The target is inorganic pyrophosphatase: MENLFWSRLDQLIASSEIIIDRPKGSRHPRYPDFTYPLDYGYLTGTTTVDGHGVDVWQGSVEHRRLTAIACTVDIEKKDAEIKLIIGCTEEDIGIIEDFHNGPFQSAIIIRRE

The starting antibody Fv, numbered sequentially along each chain: VH: EVQLLESGGGLVQPGGSLRLSCAASGFSISADRLSWVRQAPGKGLEWVSAIYVAIDSTYYADSVKGRFTISRDNSKNTLYLQMNSLRAEDTAVYYCAKGLWYFAYWGQGTLVTVSS VL: DIQMTQSPSSLSASVGDRVTITCRASQSILLFLNWYQQKPGKAPKLLIYAADILQSGVPSRFSGSGSGTDFTLTISSLQPEDFATYYCQQTFSQSRWTFGQGTKVEIK

The predicted pose of the binder on its target:
Amino acid sequence: MENLFWSRLDQLIASSEIIIDRPKGSRHPRYPDFTYPLDYGYLTGTTTVDGHGVDVWQGSVEHRRLTAIACTVDIEKKDAEIKLIIGCTEEDIGIIEDFHNGPFQSAIIIRRE
Amino acid sequence: EVQLLESGGGLVQPGGSLRLSCAASGFSISADRLSWVRQAPGKGLEWVSAIYVAIDSTYYADSVKGRFTISRDNSKNTLYLQMNSLRAEDTAVYYCAKGLWYFAYWGQGTLVTVSS
Amino acid sequence: DIQMTQSPSSLSASVGDRVTITCRASQSILLFLNWYQQKPGKAPKLLIYAADILQSGVPSRFSGSGSGTDFTLTISSLQPEDFATYYCQQTFSQSRWTFGQGTKVEIK
Repeated sequence: MENLFWSRLDQLIASSEIIIDRPKGSRHPRYPDFTYPLDYGYLTGTTTVDGHGVDVWQGSVEHRRLTAIACTVDIEKKDAEIKLIIGCTEEDIGIIEDFHNGPFQSAIIIRRE
Repeated sequence: EVQLLESGGGLVQPGGSLRLSCAASGFSISADRLSWVRQAPGKGLEWVSAIYVAIDSTYYADSVKGRFTISRDNSKNTLYLQMNSLRAEDTAVYYCAKGLWYFAYWGQGTLVTVSS
Repeated sequence: DIQMTQSPSSLSASVGDRVTITCRASQSILLFLNWYQQKPGKAPKLLIYAADILQSGVPSRFSGSGSGTDFTLTISSLQPEDFATYYCQQTFSQSRWTFGQGTKVEIK
């Protein structure tokens, strides 16, 4: 039987909508020459400390399966968050990991079994 | 392990063309940002071109824009630099480099000499 | 383009000396500054990224500091293997990365 953490995330996703507000190729709000390499958005009806919903990466695969999370620490914003990783290949996950390991932010990826 | 191996350098006359290759191993180029960086003899490093493969975006230094074309073949895991209308000032060692925020991996370089 | 100016262009120092190299950007690049070492006949090697983060496997005698426009690479006690040319690089402008002109470190 799978860990309750993952099944709770599945429940959260199922009761929410994914809104993509940073489509692939769009400009990063803080680093305007930098662009999002995959669709990025959030779950509706959810809240984080900074007031927006739980963040989501949506990858190149057609399904909406949650396969991993990115655990991020941002030293500029002084926060730590999780990002849901949905519909992503291993290549997509590598892109996400690189994105979140820049000058102000670090991340680890936790894969679902 | 990540490795990059450049090839295709050589002697070419001004106005000529040459295609450089960078064979990548230990990672898939389809998910990466790759660059060409050159170094003229006795001179410093000059970034030439990059491709961010995930979003299919290409970037060029002004000195090569319109003459050089960066491309890739994902099935061969290989990056290319097509160099046209070559000039003497294009003489350099050309390096292939990998990284989104910094170049942690470099090839050993391939020498291009543009001379009459 | 964001111009990166290194100082000095070259220096001579003895083994054991503290060596300081500076890099100035023509506009703020926040922490998007990397340092590379290049030995004769070899490809460059990453030393420091994000202004002050030491790359894995790089000796602790290397350190970086600065933010915005002014950055410093320090070698606390120069070793014989540290003869090289050192380059700074900005990665703030994703469309046009630029390197400093280099600083050559030579033994006296």

All structures and outcomes here are computed predictions, and none has been checked by experiment.

The first candidate puts alanine in place of VH Ser30 and serine in place of VH Ala31. Ser30 hydrogen-bonds to the target's Glu91, while Ala31 rests against its Glu91 and Ile95. According to the prediction, the pair makes the binder far worse at holding the target, so the starting design remains the parent sequence. No reliable pose emerges. Removing a bonding hydroxyl and adding one beside greasy Ile95 could both hurt, but their effects can't be separated.

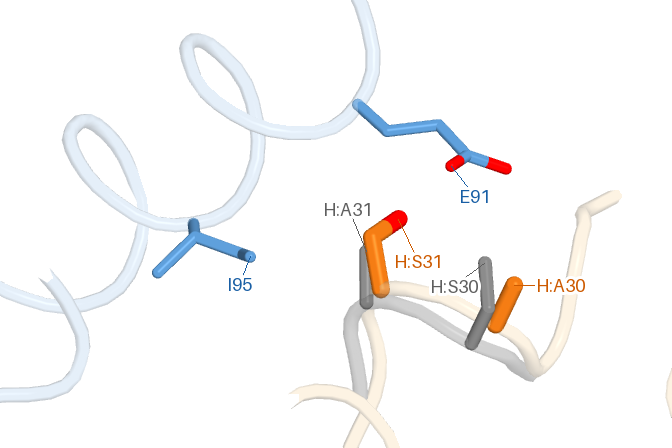
Alanine at VH 30 and serine at VH 31, overlaid on the earlier pose near Glu91 and Ile95, with old side chains gray, new ones orange and target residues blue. The close-ups each come from a single predicted structure, whose polar contacts are dashed; the text counts only contacts that most of the models share.

Next is phenylalanine in place of VH Tyr52, which lies against the target's Pro37. The swap is predicted to destabilize the complex and is dropped. The binder's placement becomes uncertain. Only a hydroxyl is removed, so that group presumably matters, though the proline contact doesn't explain why.

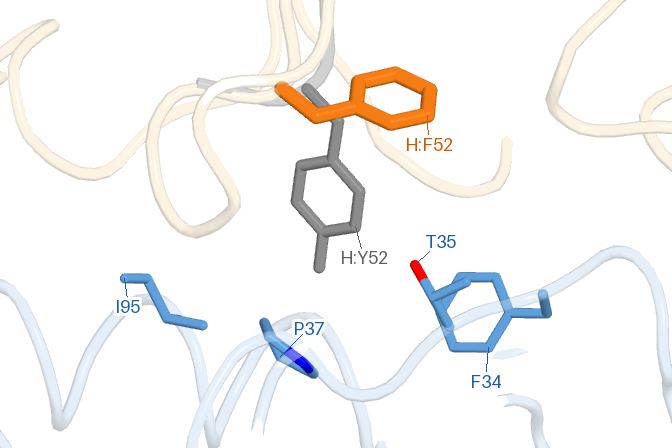
Phenylalanine at VH 52, with the target's Phe34, Thr35, Pro37 and Ile95.

Another candidate combines glycine in place of VH Ser28 with leucine in place of VL Phe92. The old residues only graze the target, at Glu91 and Asp33 respectively. This variant is expected to bind about as before, and the parent sequence stays. Gly28 still brushes Glu91, and Leu92 skims the target's Tyr31, Asp33 and Phe34. Such light contacts probably leave little to gain or lose.

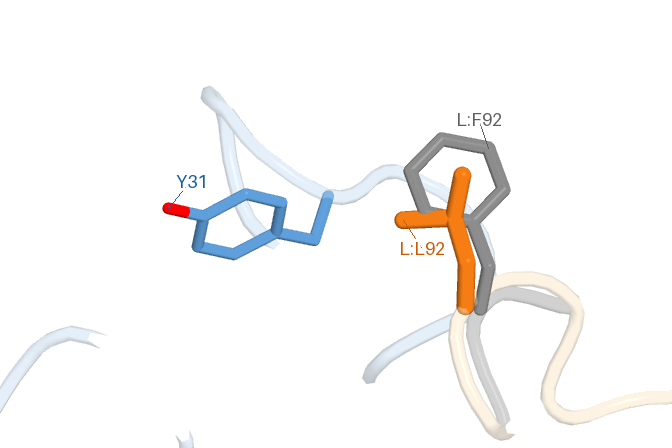
Leucine at VL 92, with the target's Tyr31.

Then comes lysine in place of VL Gln94, which sits against the target's Asp33 and Phe34. For predicted binding, this is very harmful, and glutamine stays. There is no trustworthy pose to inspect. A positive charge near aspartate sounds attractive, but the spot may suit a neutral amide better.

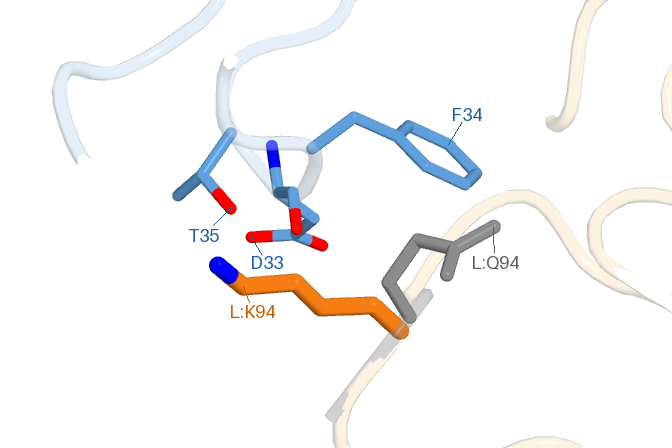
Lysine at VL 94, with the target's Asp33, Phe34 and Thr35.

The next swap is tryptophan in place of VH Tyr102, a CDR-H3 residue that hardly reaches the target's Asn101. The prediction has the binder holding the target better, and this becomes the parent sequence. Trp102 settles against the target's Gly102 and Pro103, while VL Ser95 gains contact with its Asp33. The broader ring likely covers a stretch of glycine and proline that tyrosine misses.

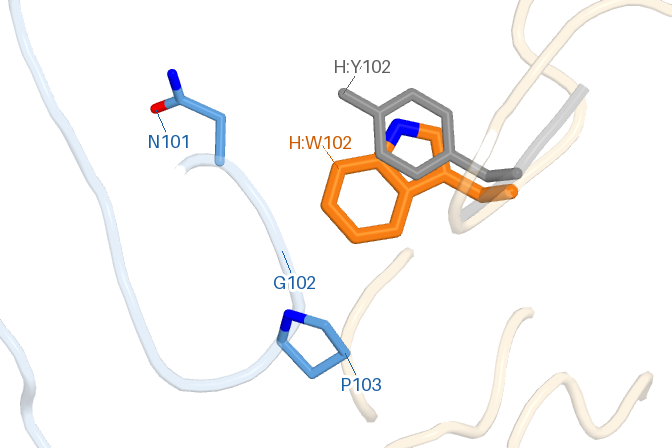
Tryptophan at VH 102, with the target's Asn101, Gly102 and Pro103.

Now take arginine in place of VH Ser28, which in this parent sequence hydrogen-bonds to the target's Glu91. The computed outcome is a more stable complex, so arginine is carried forward. It lies against Glu91 without that hydrogen bond. A long, positive side chain plausibly complements the acid, whereas glycine, in the earlier pair, brings neither reach nor charge.

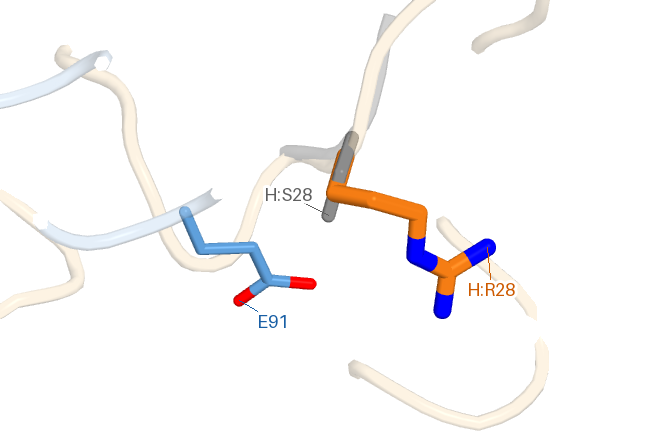
Arginine at VH 28, with the target's Glu91.

Lysine in place of VL Gln94 comes up again on the updated parent sequence. Here the glutamine touches the target's Asp33 and Phe34 and also hydrogen-bonds to its Thr35 backbone. The variant is predicted to bind far more loosely and is discarded. Again no dependable pose forms. Lysine may be unable to reproduce the amide's fit and bonding.

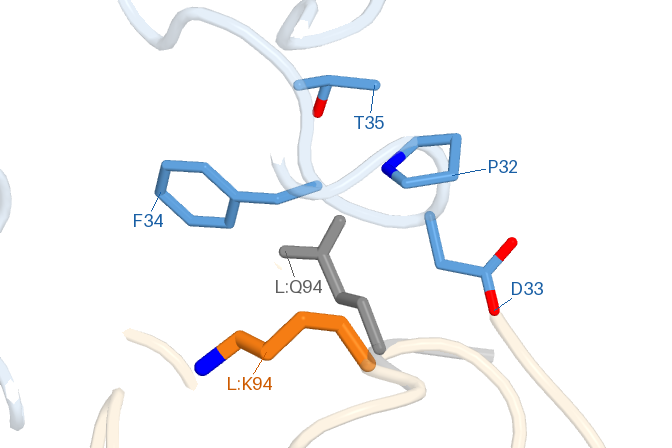
Lysine at VL 94, with the target's Pro32, Asp33, Phe34 and Thr35.

The following candidate has tryptophan in place of VL Leu31, which leans on the target's Phe104. For modelled binding, the swap does serious harm and isn't kept. The model can't place this binder with confidence. The bulky double ring may simply need more room than the site offers.

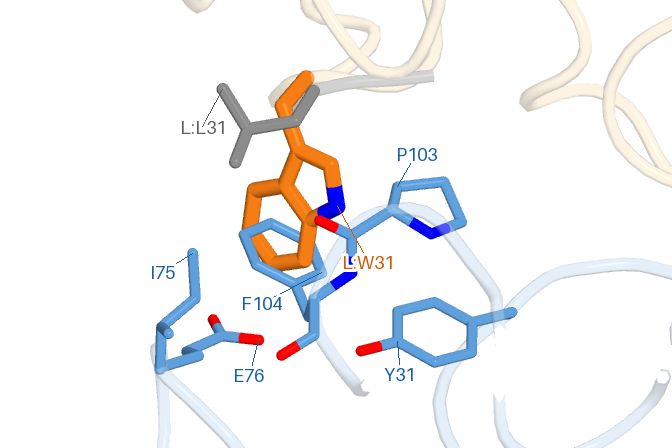
Tryptophan at VL 31, overlaid on the earlier pose, with the target's Tyr31, Ile75, Glu76, Pro103 and Phe104.

In CDR-L3, one candidate puts glutamate in place of both VL Phe92 and VL Ser95. Phe92 now rests on the target's Pro32, and Ser95 nestles against its Asp33 and hydrogen-bonds to it. According to the prediction, the binder holds the target far less well, so neither swap stays. Glu92 only brushes Asp33, and Glu95 brings a like charge close to it. Repulsion is a likely cause, though the lost ring contact and hydrogen bond may contribute.

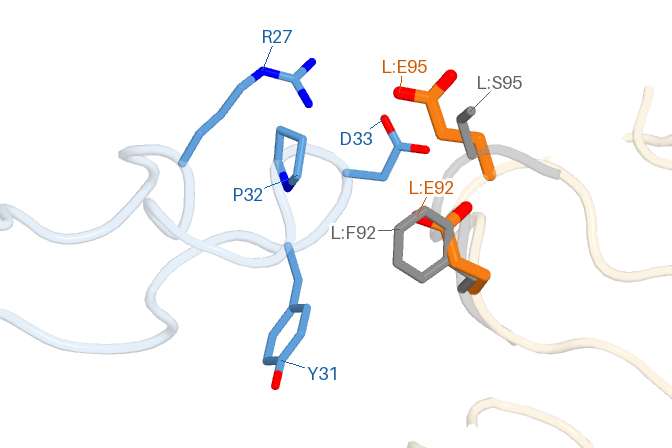
Glutamates at VL 92 and 95, with the target's Arg27, Tyr31, Pro32 and Asp33.

The next pair is asparagine in place of VH Asp32 and leucine in place of VH Phe103. Asp32 sits near the target's equally negative Asp98, while Phe103 makes no lasting target contact. Together the swaps stabilize the modelled complex, and both join the parent sequence. Asn32 lightly touches Asp98, and Leu103 still has no consistent contact. Relief of charge repulsion is a reasonable guess, but neither swap is tested alone, and Leu103 could act indirectly.

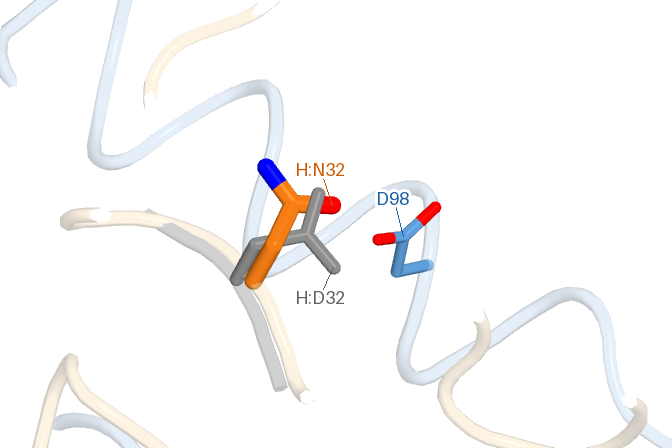
Asparagine at VH 32, with the target's Asp98.

Then there is glutamine in place of VH Trp102, the ring covering the target's Gly102 and Pro103. This variant is expected to bind more loosely, so tryptophan stays. Gln102 keeps no steady hold on the target, and neighboring VH Trp101 loses its contact with the target's Phe99. Taken with the tyrosine comparison, this suggests the position needs a large, flat surface, which may also brace its neighbor.

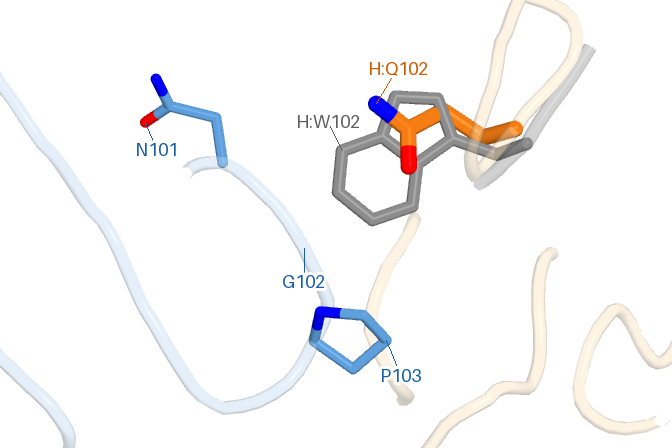
Glutamine at VH 102, with the target's Asn101, Gly102 and Pro103.

Another candidate uses isoleucine in place of VL Leu31, again the residue against the target's Phe104. For predicted binding, this is beneficial, and it enters the parent sequence. Ile31 keeps that contact and also reaches the target's Pro103. Since isoleucine is the same size as leucine and tryptophan fares poorly, shape seems to count for more than bulk here.

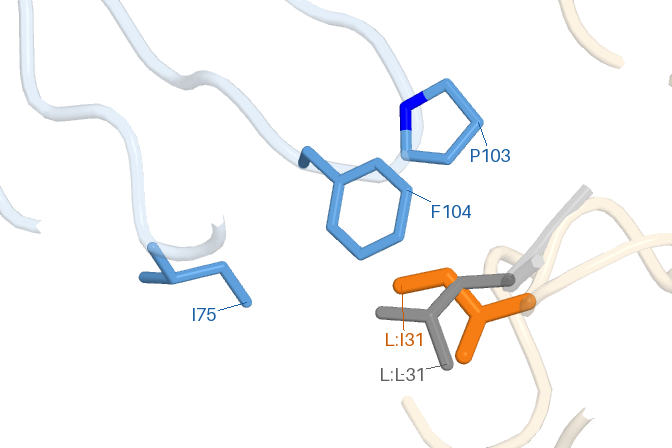
Isoleucine at VL 31, with the target's Ile75, Pro103 and Phe104.

Next comes glutamine in place of VH Trp101, which lies against the target's Phe34, Phe99, Gly102 and Pro103 and hydrogen-bonds to its Asp98 backbone. The prediction makes the binder much worse at holding the target, and the swap is rejected. No convincing pose remains. Glutamine can donate a hydrogen bond, but probably can't fill this largely nonpolar site as the indole ring does.

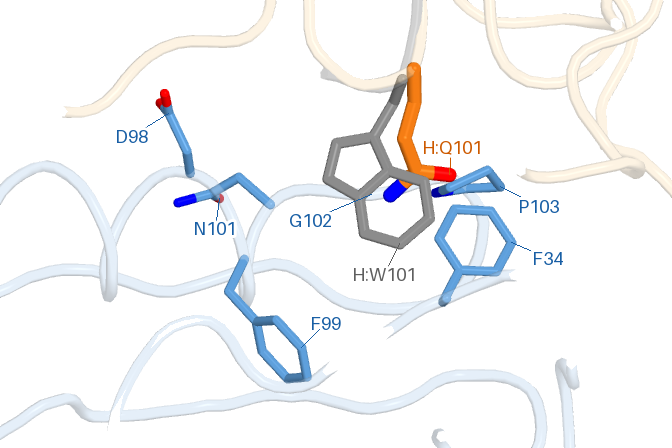
Glutamine at VH 101, overlaid on the earlier pose, with the target's Phe34, Asp98, Phe99, Asn101, Gly102 and Pro103.

Now consider arginine in place of VL Ser95, which hydrogen-bonds to the target's Asp33. The swap leaves the computed stability about unchanged, so the parent sequence keeps serine. Arg95 rests against Asp33 without the hydrogen bond, perhaps an even trade. Positive charge appears tolerated here, whereas the candidate with glutamate at this position fares poorly.

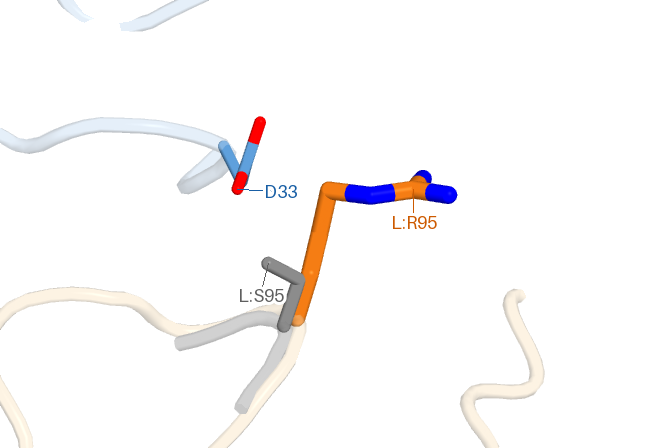
Arginine at VL 95, with the target's Asp33.

A further candidate puts phenylalanine in place of VH Ile55, which fits against the target's Lys24 and Pro37. The variant is predicted to bind more loosely and is set aside. Phe55 makes no persistent target contact, which suggests that the rigid ring can't tuck in where the compact, branched side chain does.

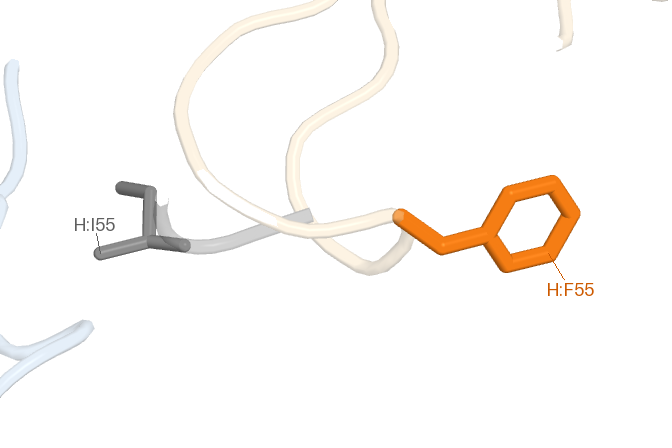
Phenylalanine at VH 55, with the old binder overlaid on the new pose and no target residue near enough to draw.

The best design overall carries Arg28, Asn32, Trp102 and Leu103 in VH and Ile31 in VL. It is predicted to bind far better than the starting design, with a confidently modelled interface, although Arg28 is not among its main contacts.

Its sequence is: VH: EVQLLESGGGLVQPGGSLRLSCAASGFRISANRLSWVRQAPGKGLEWVSAIYVAIDSTYYADSVKGRFTISRDNSKNTLYLQMNSLRAEDTAVYYCAKGLWWLAYWGQGTLVTVSS VL: DIQMTQSPSSLSASVGDRVTITCRASQSILIFLNWYQQKPGKAPKLLIYAADILQSGVPSRFSGSGSGTDFTLTISSLQPEDFATYYCQQTFSQSRWTFGQGTKVEIK

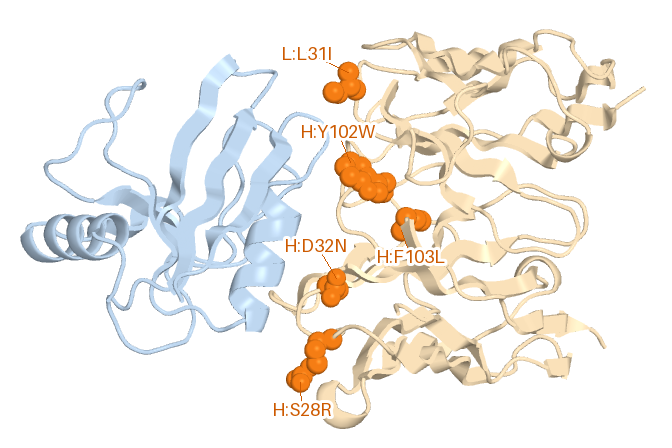
The whole final complex, with the target pale blue, the binder pale orange and side chains that differ from the start as orange spheres.

For this target, the predictions favor broad aromatic cover over Phe34, Phe99, Gly102 and Pro103, supplied by tryptophans at VH 101 and 102. The target's Pro103 and Phe104 suit a compact isoleucine at VL 31, with VL Leu30 and Phe32 alongside. Its Pro37 is best met by tyrosine at VH 52 and by isoleucine at VH 55, which also touches Lys24.

Around the target's acids, the predictions favor neutral polar groups and, at selected spots, a positive charge. That means VH Ser30, Ala31 and Arg28 near Glu91, probably a neutral VH 32 near Asp98, and VL Ser93, Gln94 and Ser95 at Asp33. They argue against negative charges facing those aspartates, lysine at VL 94, bulky rings at VL 31 or VH 55, removing the VH Tyr52 hydroxyl, and trading either CDR-H3 tryptophan for glutamine.